# Designing an antibody Fv against an acidic site on a phage protein

The site on this phage protein mixes acidic loop residues with strands bearing hydrophobic and charged side chains. A binder has to cover the nonpolar surface while compensating the polar groups it takes out of water.

Target: MPKTMTNKLNWKAELLKLSETVDEETDRIVVDYIKSRDIQYNNIGVTATDKFTFKDAQEIMKKIEVRLDRAVENNQKEYRVKIGDRIYNIERVYVRENERIMELSLSYAD

Starting Fv: VH: EVQLVESGGGLVQPGGSLRLSCAASGFTISDNYMSWVRQAPGKGLEWVANIGKSSIYTYYLDSLKGRFTISRDNAKNSLYLQMNSLRAEDTAVYYCARRVLATSRDFDPWGQGTLVTVSS VL: DIQMTQSPSSLSASVGDRVTITCRASQGISLSLAWYQQKPGKAPKLLLYAASILQSGVPSRFSGSGSGTDFTLTISSLQPEDFATYYCQQRDQTPYTFGQGTKVEIK

In silico complex, binder last:
Amino acid sequence: MPKTMTNKLNWKAELLKLSETVDEETDRIVVDYIKSRDIQYNNIGVTATDKFTFKDAQEIMKKIEVRLDRAVENNQKEYRVKIGDRIYNIERVYVRENERIMELSLSYAD
Amino acid sequence: EVQLVESGGGLVQPGGSLRLSCAASGFTISDNYMSWVRQAPGKGLEWVANIGKSSIYTYYLDSLKGRFTISRDNAKNSLYLQMNSLRAEDTAVYYCARRVLATSRDFDPWGQGTLVTVSS
Amino acid sequence: DIQMTQSPSSLSASVGDRVTITCRASQGISLSLAWYQQKPGKAPKLLLYAASILQSGVPSRFSGSGSGTDFTLTISSLQPEDFATYYCQQRDQTPYTFGQGTKVEIK
């Protein structure tokens, strides 16, 4: 059994996944991020290093921990996170393997 | 192994006709959106035509409408481009390609291209 | 028609350099942008689609960003096999126009 959390993940967010479909009558490709599933998370602290290391133009607004999901880890750009009314880009995924947790560094998607 | 092989290119006089073929292997063209793209010698890429899965919906660069027809034969797993009333500006390498969508991200096959030269 | 403008038209770089190529659409195309690599005498190869999604088999040194009208292709550490011409293409609506290309040459 992996030695994961001594505490449960307390808060709810939505995992969004990239959707790309063709409208055959117009040949337009419709691209959007749509809800894939609910996920549970806890907030973790955003450091000064996090803000400078990732980008000046894409400021890390939030950092969360969630259960490990290999699809998200391996396809980071295909996913976004919605927390409340705000949608976030996933700027970095860091995996804590023994705990089976992913840390997600988030920026506003606007 | 996924592969697209174009054929049917060659030298043709202005006003002539030519039919390009694209044989697909390793995947089924009826399950996919297919495309023709061309590149004039020394120039950039130019989209030519798309065909939908049902073959009912076809789309063309406006200047080619009425002269070019995209089609496919699902039994032969092949895509075609019929080119009529050819002009010098149609001289190009013609590629067939599968359109990649998020749900089909495993590969984006392009053929090697077939050269069409329109010259007197 | 949506016009796609790439910058620069050509650049010289050394192995290991960080290379940035930009692509601007004349109107919003959301995320409907692809990047291609083409070597002389060969068919184009898809690198990215949906602006930022790596095609299977493409090395992670390639990345893409942007939405709407302004898009960027970045090669984090240029390798010898990356010397080629790069094209962007909008896939939002017909005609599916390409940028004019960016030739990346060895310095």

All structures and outcomes are computed rather than measured, with effects drawn from comparing predicted interfaces. Binder residues are marked heavy or light and numbered sequentially along each chain. Each round mutates the parent sequence, the best design so far.

## 1. Heavy Y59G/R99Y, light L31P

Heavy Y59G/R99Y with light L31P pushes predicted binding sharply downward. In the parent sequence, heavy Y59 hydrogen-bonds to the backbone of target E24 and E25, heavy R99 pairs with target D27, and light L31 rests on target V31. The variant cannot be placed reliably, and no single mutation can be blamed.

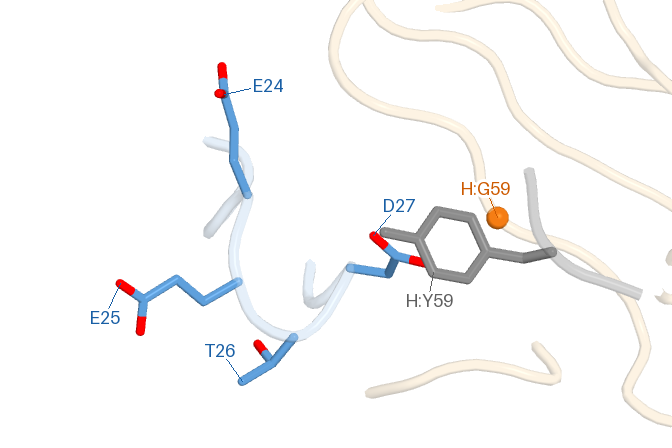
Heavy Y59G beside target E24 to D27, with the old side chain gray, the new orange and the target blue. Here and below, any dashes link polar atoms that lie close in one sampled model; the text follows the consensus of the predictions, so the two can differ.

## 2. Heavy I29L/Y33R, light D92Y

The heavy I29L/Y33R, light D92Y variant and the parent sequence are predicted to bind about equally. Heavy R33 gains a salt bridge to target E24, while light Y92 trades one with target R28 for hydrogen bonds and packing. Heavy position 29 stays outside the interface. Packing lost on target V22 and I29 may offset the gains.

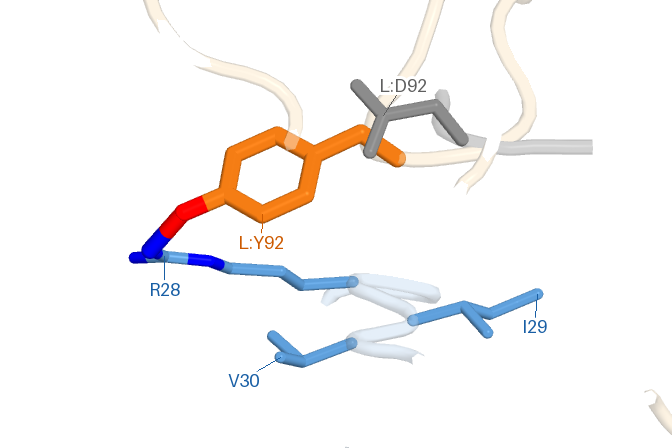
Light D92Y beside target R28, I29 and V30.

## 3. Heavy Y59E, light S52N

Once heavy Y59E and light S52N are in, expected affinity is far lower, and no dependable complex emerges. Light S52 originally touches target K77. The likelier culprit is heavy E59, which replaces a ring with negative charge beside the target's acidic loop.

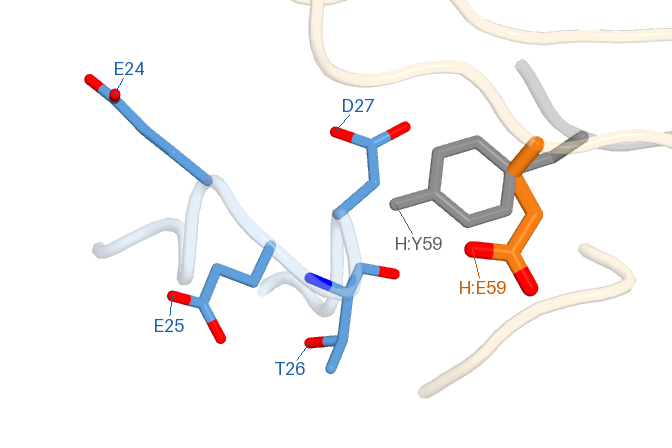
Heavy Y59E beside target E24 to D27.

## 4. Light R91L

Light R91L pushes modelled binding downward. Arginine lies against target I29, which leucine only grazes, suggesting that reach matters more here than hydrophobicity alone.

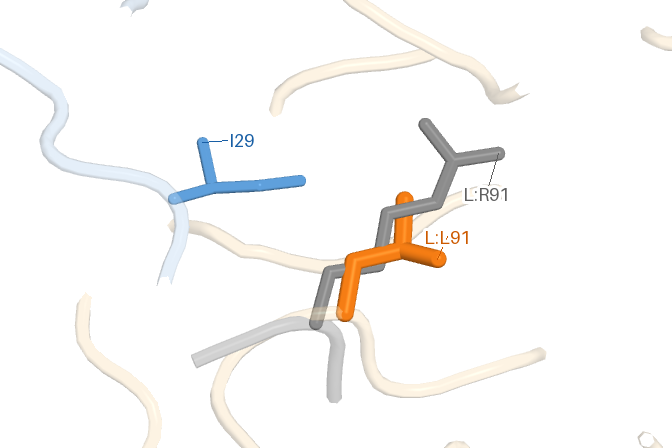
Light R91L beside target I29.

## 5. Heavy S54K, light L31I

Against the parent sequence, heavy S54K with light L31I is predicted to bind about the same. Heavy K54 only skirts target E24, as serine does, forming no salt bridge. Light I31 loosens the contact with target V31, while heavy K53 and A102 pick up contacts that may compensate.

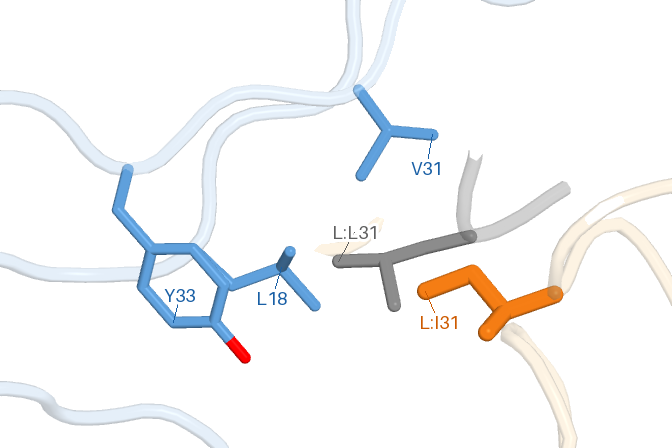
Light L31I with target L18, V31 and Y33.

## 6. Light Q93K

With light Q93K in place, computed affinity is essentially unchanged. Lysine makes fuller contact with target R28, but bringing like charges together may cancel the benefit.

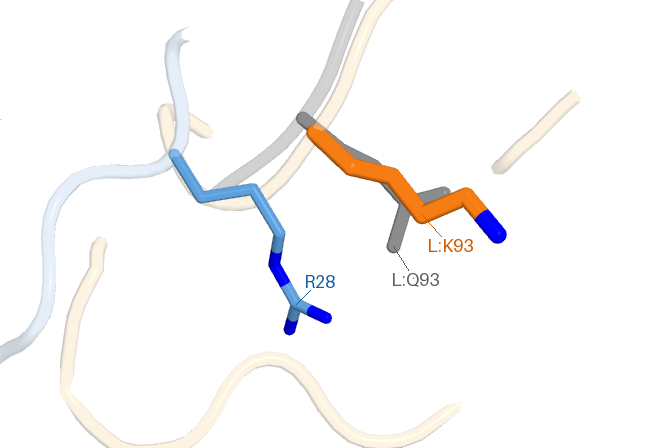
Light Q93K beside target R28.

## 7. Light Y96Q

Light Y96Q moves predicted binding upward and enters the parent sequence. Glutamine keeps the hydrogen bond to the backbone of target D27 but gives up tyrosine's packing and side-chain bond there. Heavy N50 and light T94 gain contacts with that aspartate, so removing the ring may let its neighbours fit better.

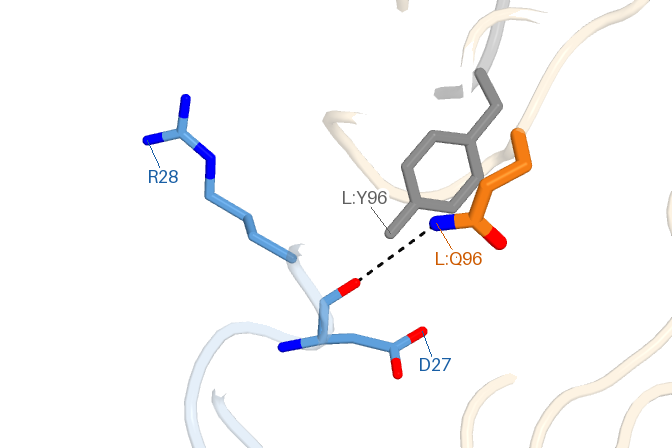
Light Y96Q beside target D27 and R28.

## 8. Heavy S54Q, light S52Y

The heavy S54Q, light S52Y variant roughly matches the new parent sequence in predicted binding. The tyrosine leans on target K77 and hydrogen-bonds to target Y33 and R80. Light I53 loses its packing on target L18, perhaps evening the trade, and heavy Q54 finds no lasting partner.

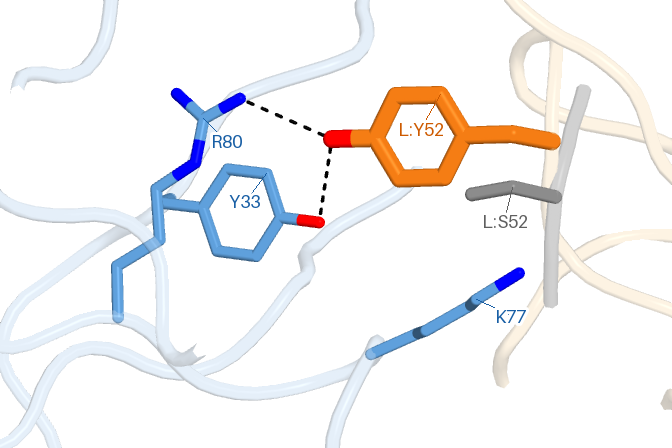
Light S52Y with target Y33, K77 and R80.

## 9. Heavy S54M

Once heavy S54M is in, expected affinity stays about level. Serine only brushes target E24 and methionine makes no consistent contact, as befits a position on the rim.

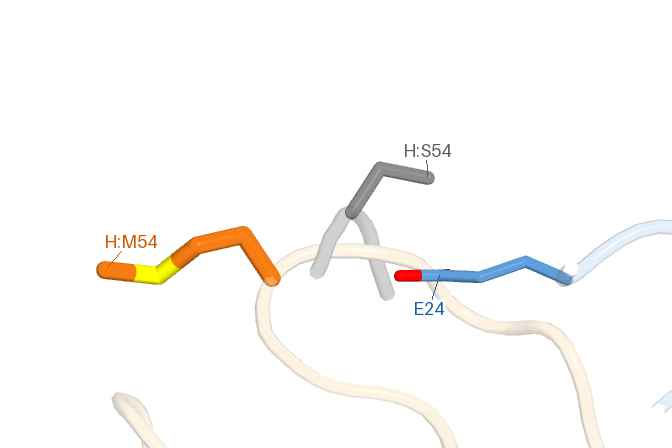
Heavy S54M with target E24.

## 10. Heavy Y59P/R99I

Heavy Y59P/R99I drives computed binding far down, leaving the docking uncertain. Proline cannot reproduce tyrosine's bonds to the target loop and may distort the binder's backbone, while isoleucine cannot balance the charge of target D27.

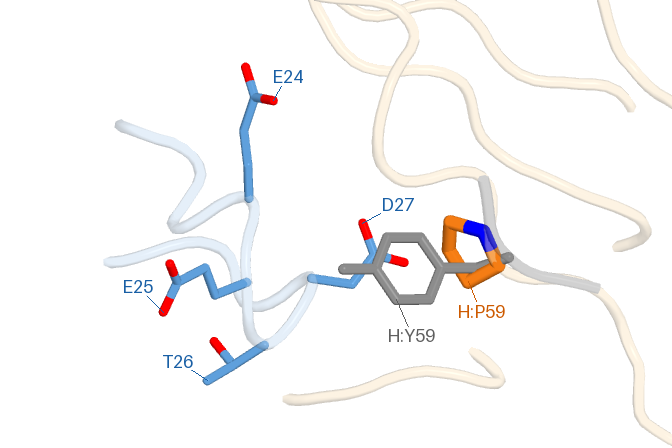
Heavy Y59P, overlaid on the parent pose, with target E24 to D27.

## 11. Heavy N50Q/Y59S/L101V

Compared with the parent sequence, heavy N50Q/Y59S/L101V is predicted to bind far more weakly. The original residues hold target D27, the loop around target E25, and target E20, respectively. No trustworthy arrangement emerges; losing the heavy Y59 ring is again a suspect, though not isolated.

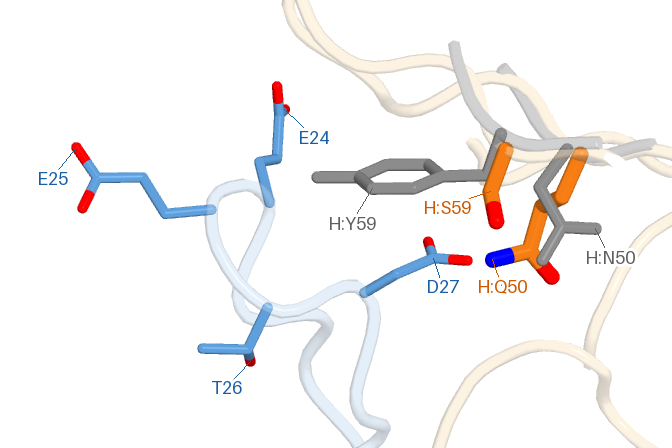
Heavy N50Q/Y59S, overlaid on the parent pose, with target E24 to D27.

## 12. Heavy S54K/R99N/L101H

With heavy S54K/R99N/L101H in the sequence, modelled affinity is far lower and the Fv has no settled position. Heavy S54K appears tolerated in round 5. Suspicion therefore falls on losing the salt bridge to target D27, or on placing histidine where the binder's backbone bonds to target E20.

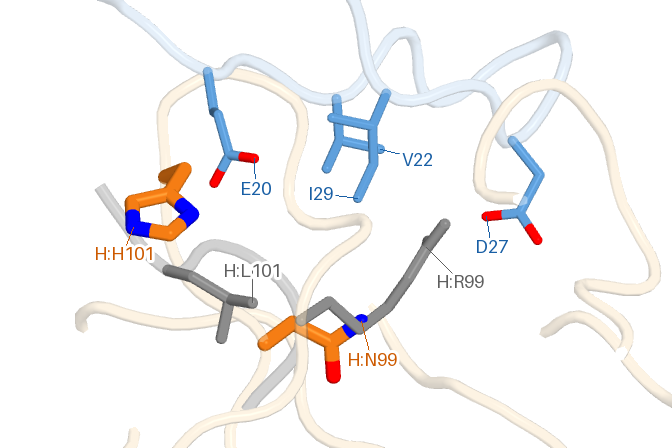
Heavy R99N/L101H, overlaid on the parent pose, with target E20, V22, D27 and I29.

## 13. Heavy N50H/G52K

Heavy N50H/G52K pushes predicted binding downward. Histidine keeps a hydrogen bond to target D27, and lysine adds salt bridges to target E24 and D27. However, the Fv shifts, and heavy Y33 and Y57 lose contacts with that loop. Making room for lysine may cost more than its charge returns.

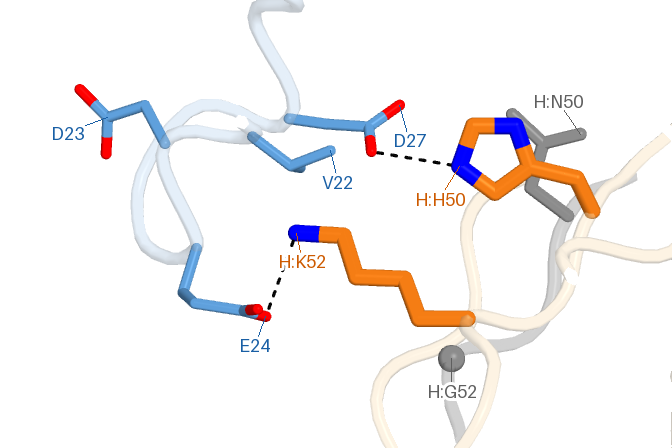
Heavy N50H/G52K with target V22, D23, E24 and D27, the old binder overlaid on the new pose.

## 14. Heavy A102L, light R91Y

The heavy A102L, light R91Y variant is predicted to bind tighter than the parent sequence, and replaces it. Leucine keeps the backbone hydrogen bond to target E20 and spreads onto target L18 and S19, while tyrosine preserves the packing on target I29. Light L31, S32 and D92 gain hydrogen bonds to the target backbone at I29 and V31. Better-filled space plausibly helps, though either mutation could be responsible.

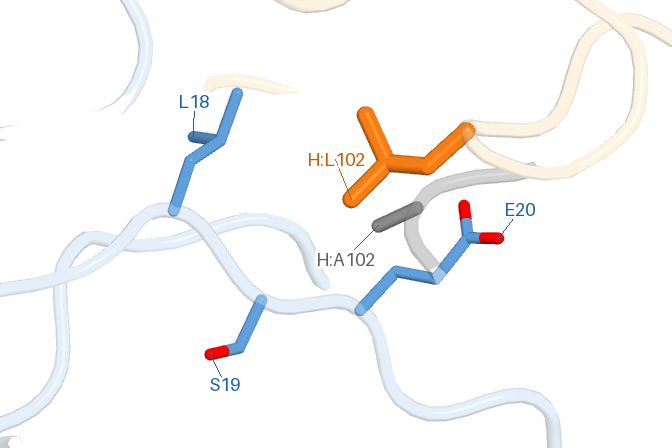
Heavy A102L beside target L18, S19 and E20.

## 15. Light L31G/D92L

Once light L31G/D92L is in, expected affinity is much lower. Glycine loses the backbone pairing with target V31 and the packing along target V31 to Y33, and the flanking light serines lose their hydrogen bonds too. Light L92 still touches target R28 but forfeits the salt bridge. A more flexible light-chain loop may explain much of the drop.

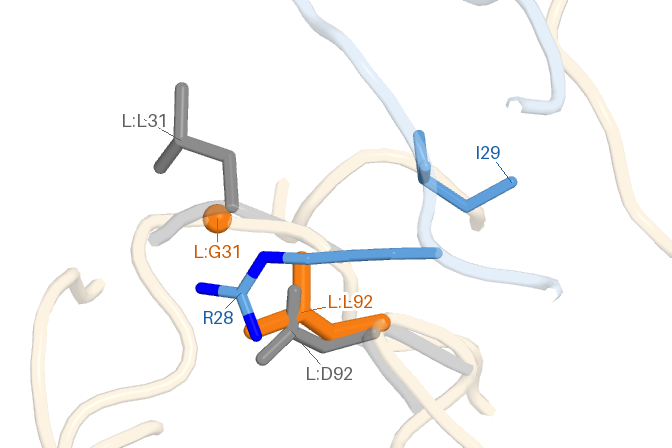
Light L31G/D92L with target R28 and I29, the old binder overlaid on the new pose.

## 16. Heavy Y57I/Y59F

Heavy Y57I/Y59F leaves modelled binding about where it is. Isoleucine largely releases target E24 and E25. Phenylalanine loses the hydrogen bonds to their backbone but still covers target T26 and D27, suggesting that the ring at heavy 59 matters more than its hydroxyl.

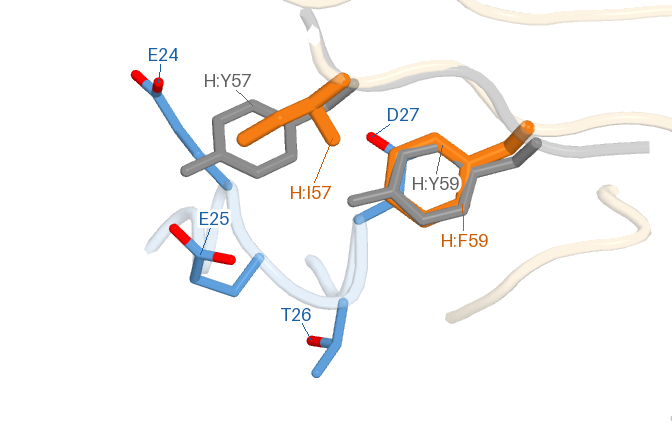
Heavy Y57I/Y59F beside target E24 to D27.

## 17. Heavy S55G, light D92Y/T94V

Heavy S55G with light D92Y/T94V pushes predicted binding upward and is kept. Light Y92 exchanges the salt bridge to target R28 for a hydrogen bond and packing across target R28 and V30, and light Q93 also bonds to that arginine. Light V94 sits against target D27 as threonine does, while heavy 55 remains out of contact. The added packing may help, but light D92Y also appears in the neutral round 2, so credit stays with the combination.

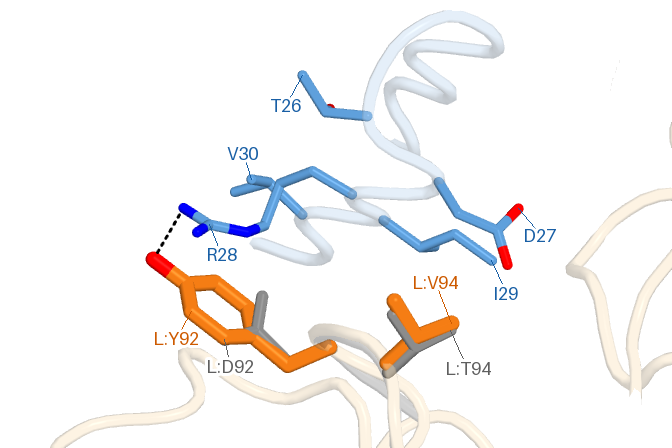
Light D92Y/T94V beside target T26 to V30.

## What this target wants

The best design comes from round 17. It carries heavy S55G/A102L and light R91Y/D92Y/T94V/Y96Q, and is predicted to bind far better than the start, with a confidently modelled interface.

Final Fv: VH: EVQLVESGGGLVQPGGSLRLSCAASGFTISDNYMSWVRQAPGKGLEWVANIGKSGIYTYYLDSLKGRFTISRDNAKNSLYLQMNSLRAEDTAVYYCARRVLLTSRDFDPWGQGTLVTVSS VL: DIQMTQSPSSLSASVGDRVTITCRASQGISLSLAWYQQKPGKAPKLLLYAASILQSGVPSRFSGSGSGTDFTLTISSLQPEDFATYYCQQYYQVPQTFGQGTKVEIK

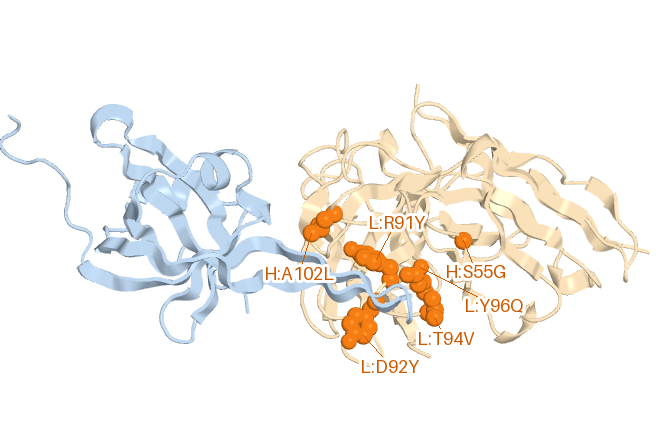
The final complex, target pale blue and binder pale orange, with side chains changed from the start as orange spheres.

At the target's acidic loop, the predictions favor an aromatic ring at heavy 59 and arginine at heavy 99, facing target D27. Every variant lacking either fares far worse, although each also carries other mutations. Nearby, glutamine is preferred to tyrosine at light 96.

Along the strands, they favor broad packing alongside backbone hydrogen bonds. Light 91 appears to need the reach of arginine or tyrosine to cover target I29. In combination, leucine suits heavy 102 over target L18 to E20, leucine suits light 31 against target V31, and tyrosine suits light 92 over target R28 and V30.

The predictions argue against leucine at light 91, the light L31G/D92L pair, and crowding the acidic loop with heavy N50H/G52K. Mutations at heavy 54 and light 52 and 93 show no clear benefit, and extra positive charge brings no predicted gain in these variants, despite the acidic site.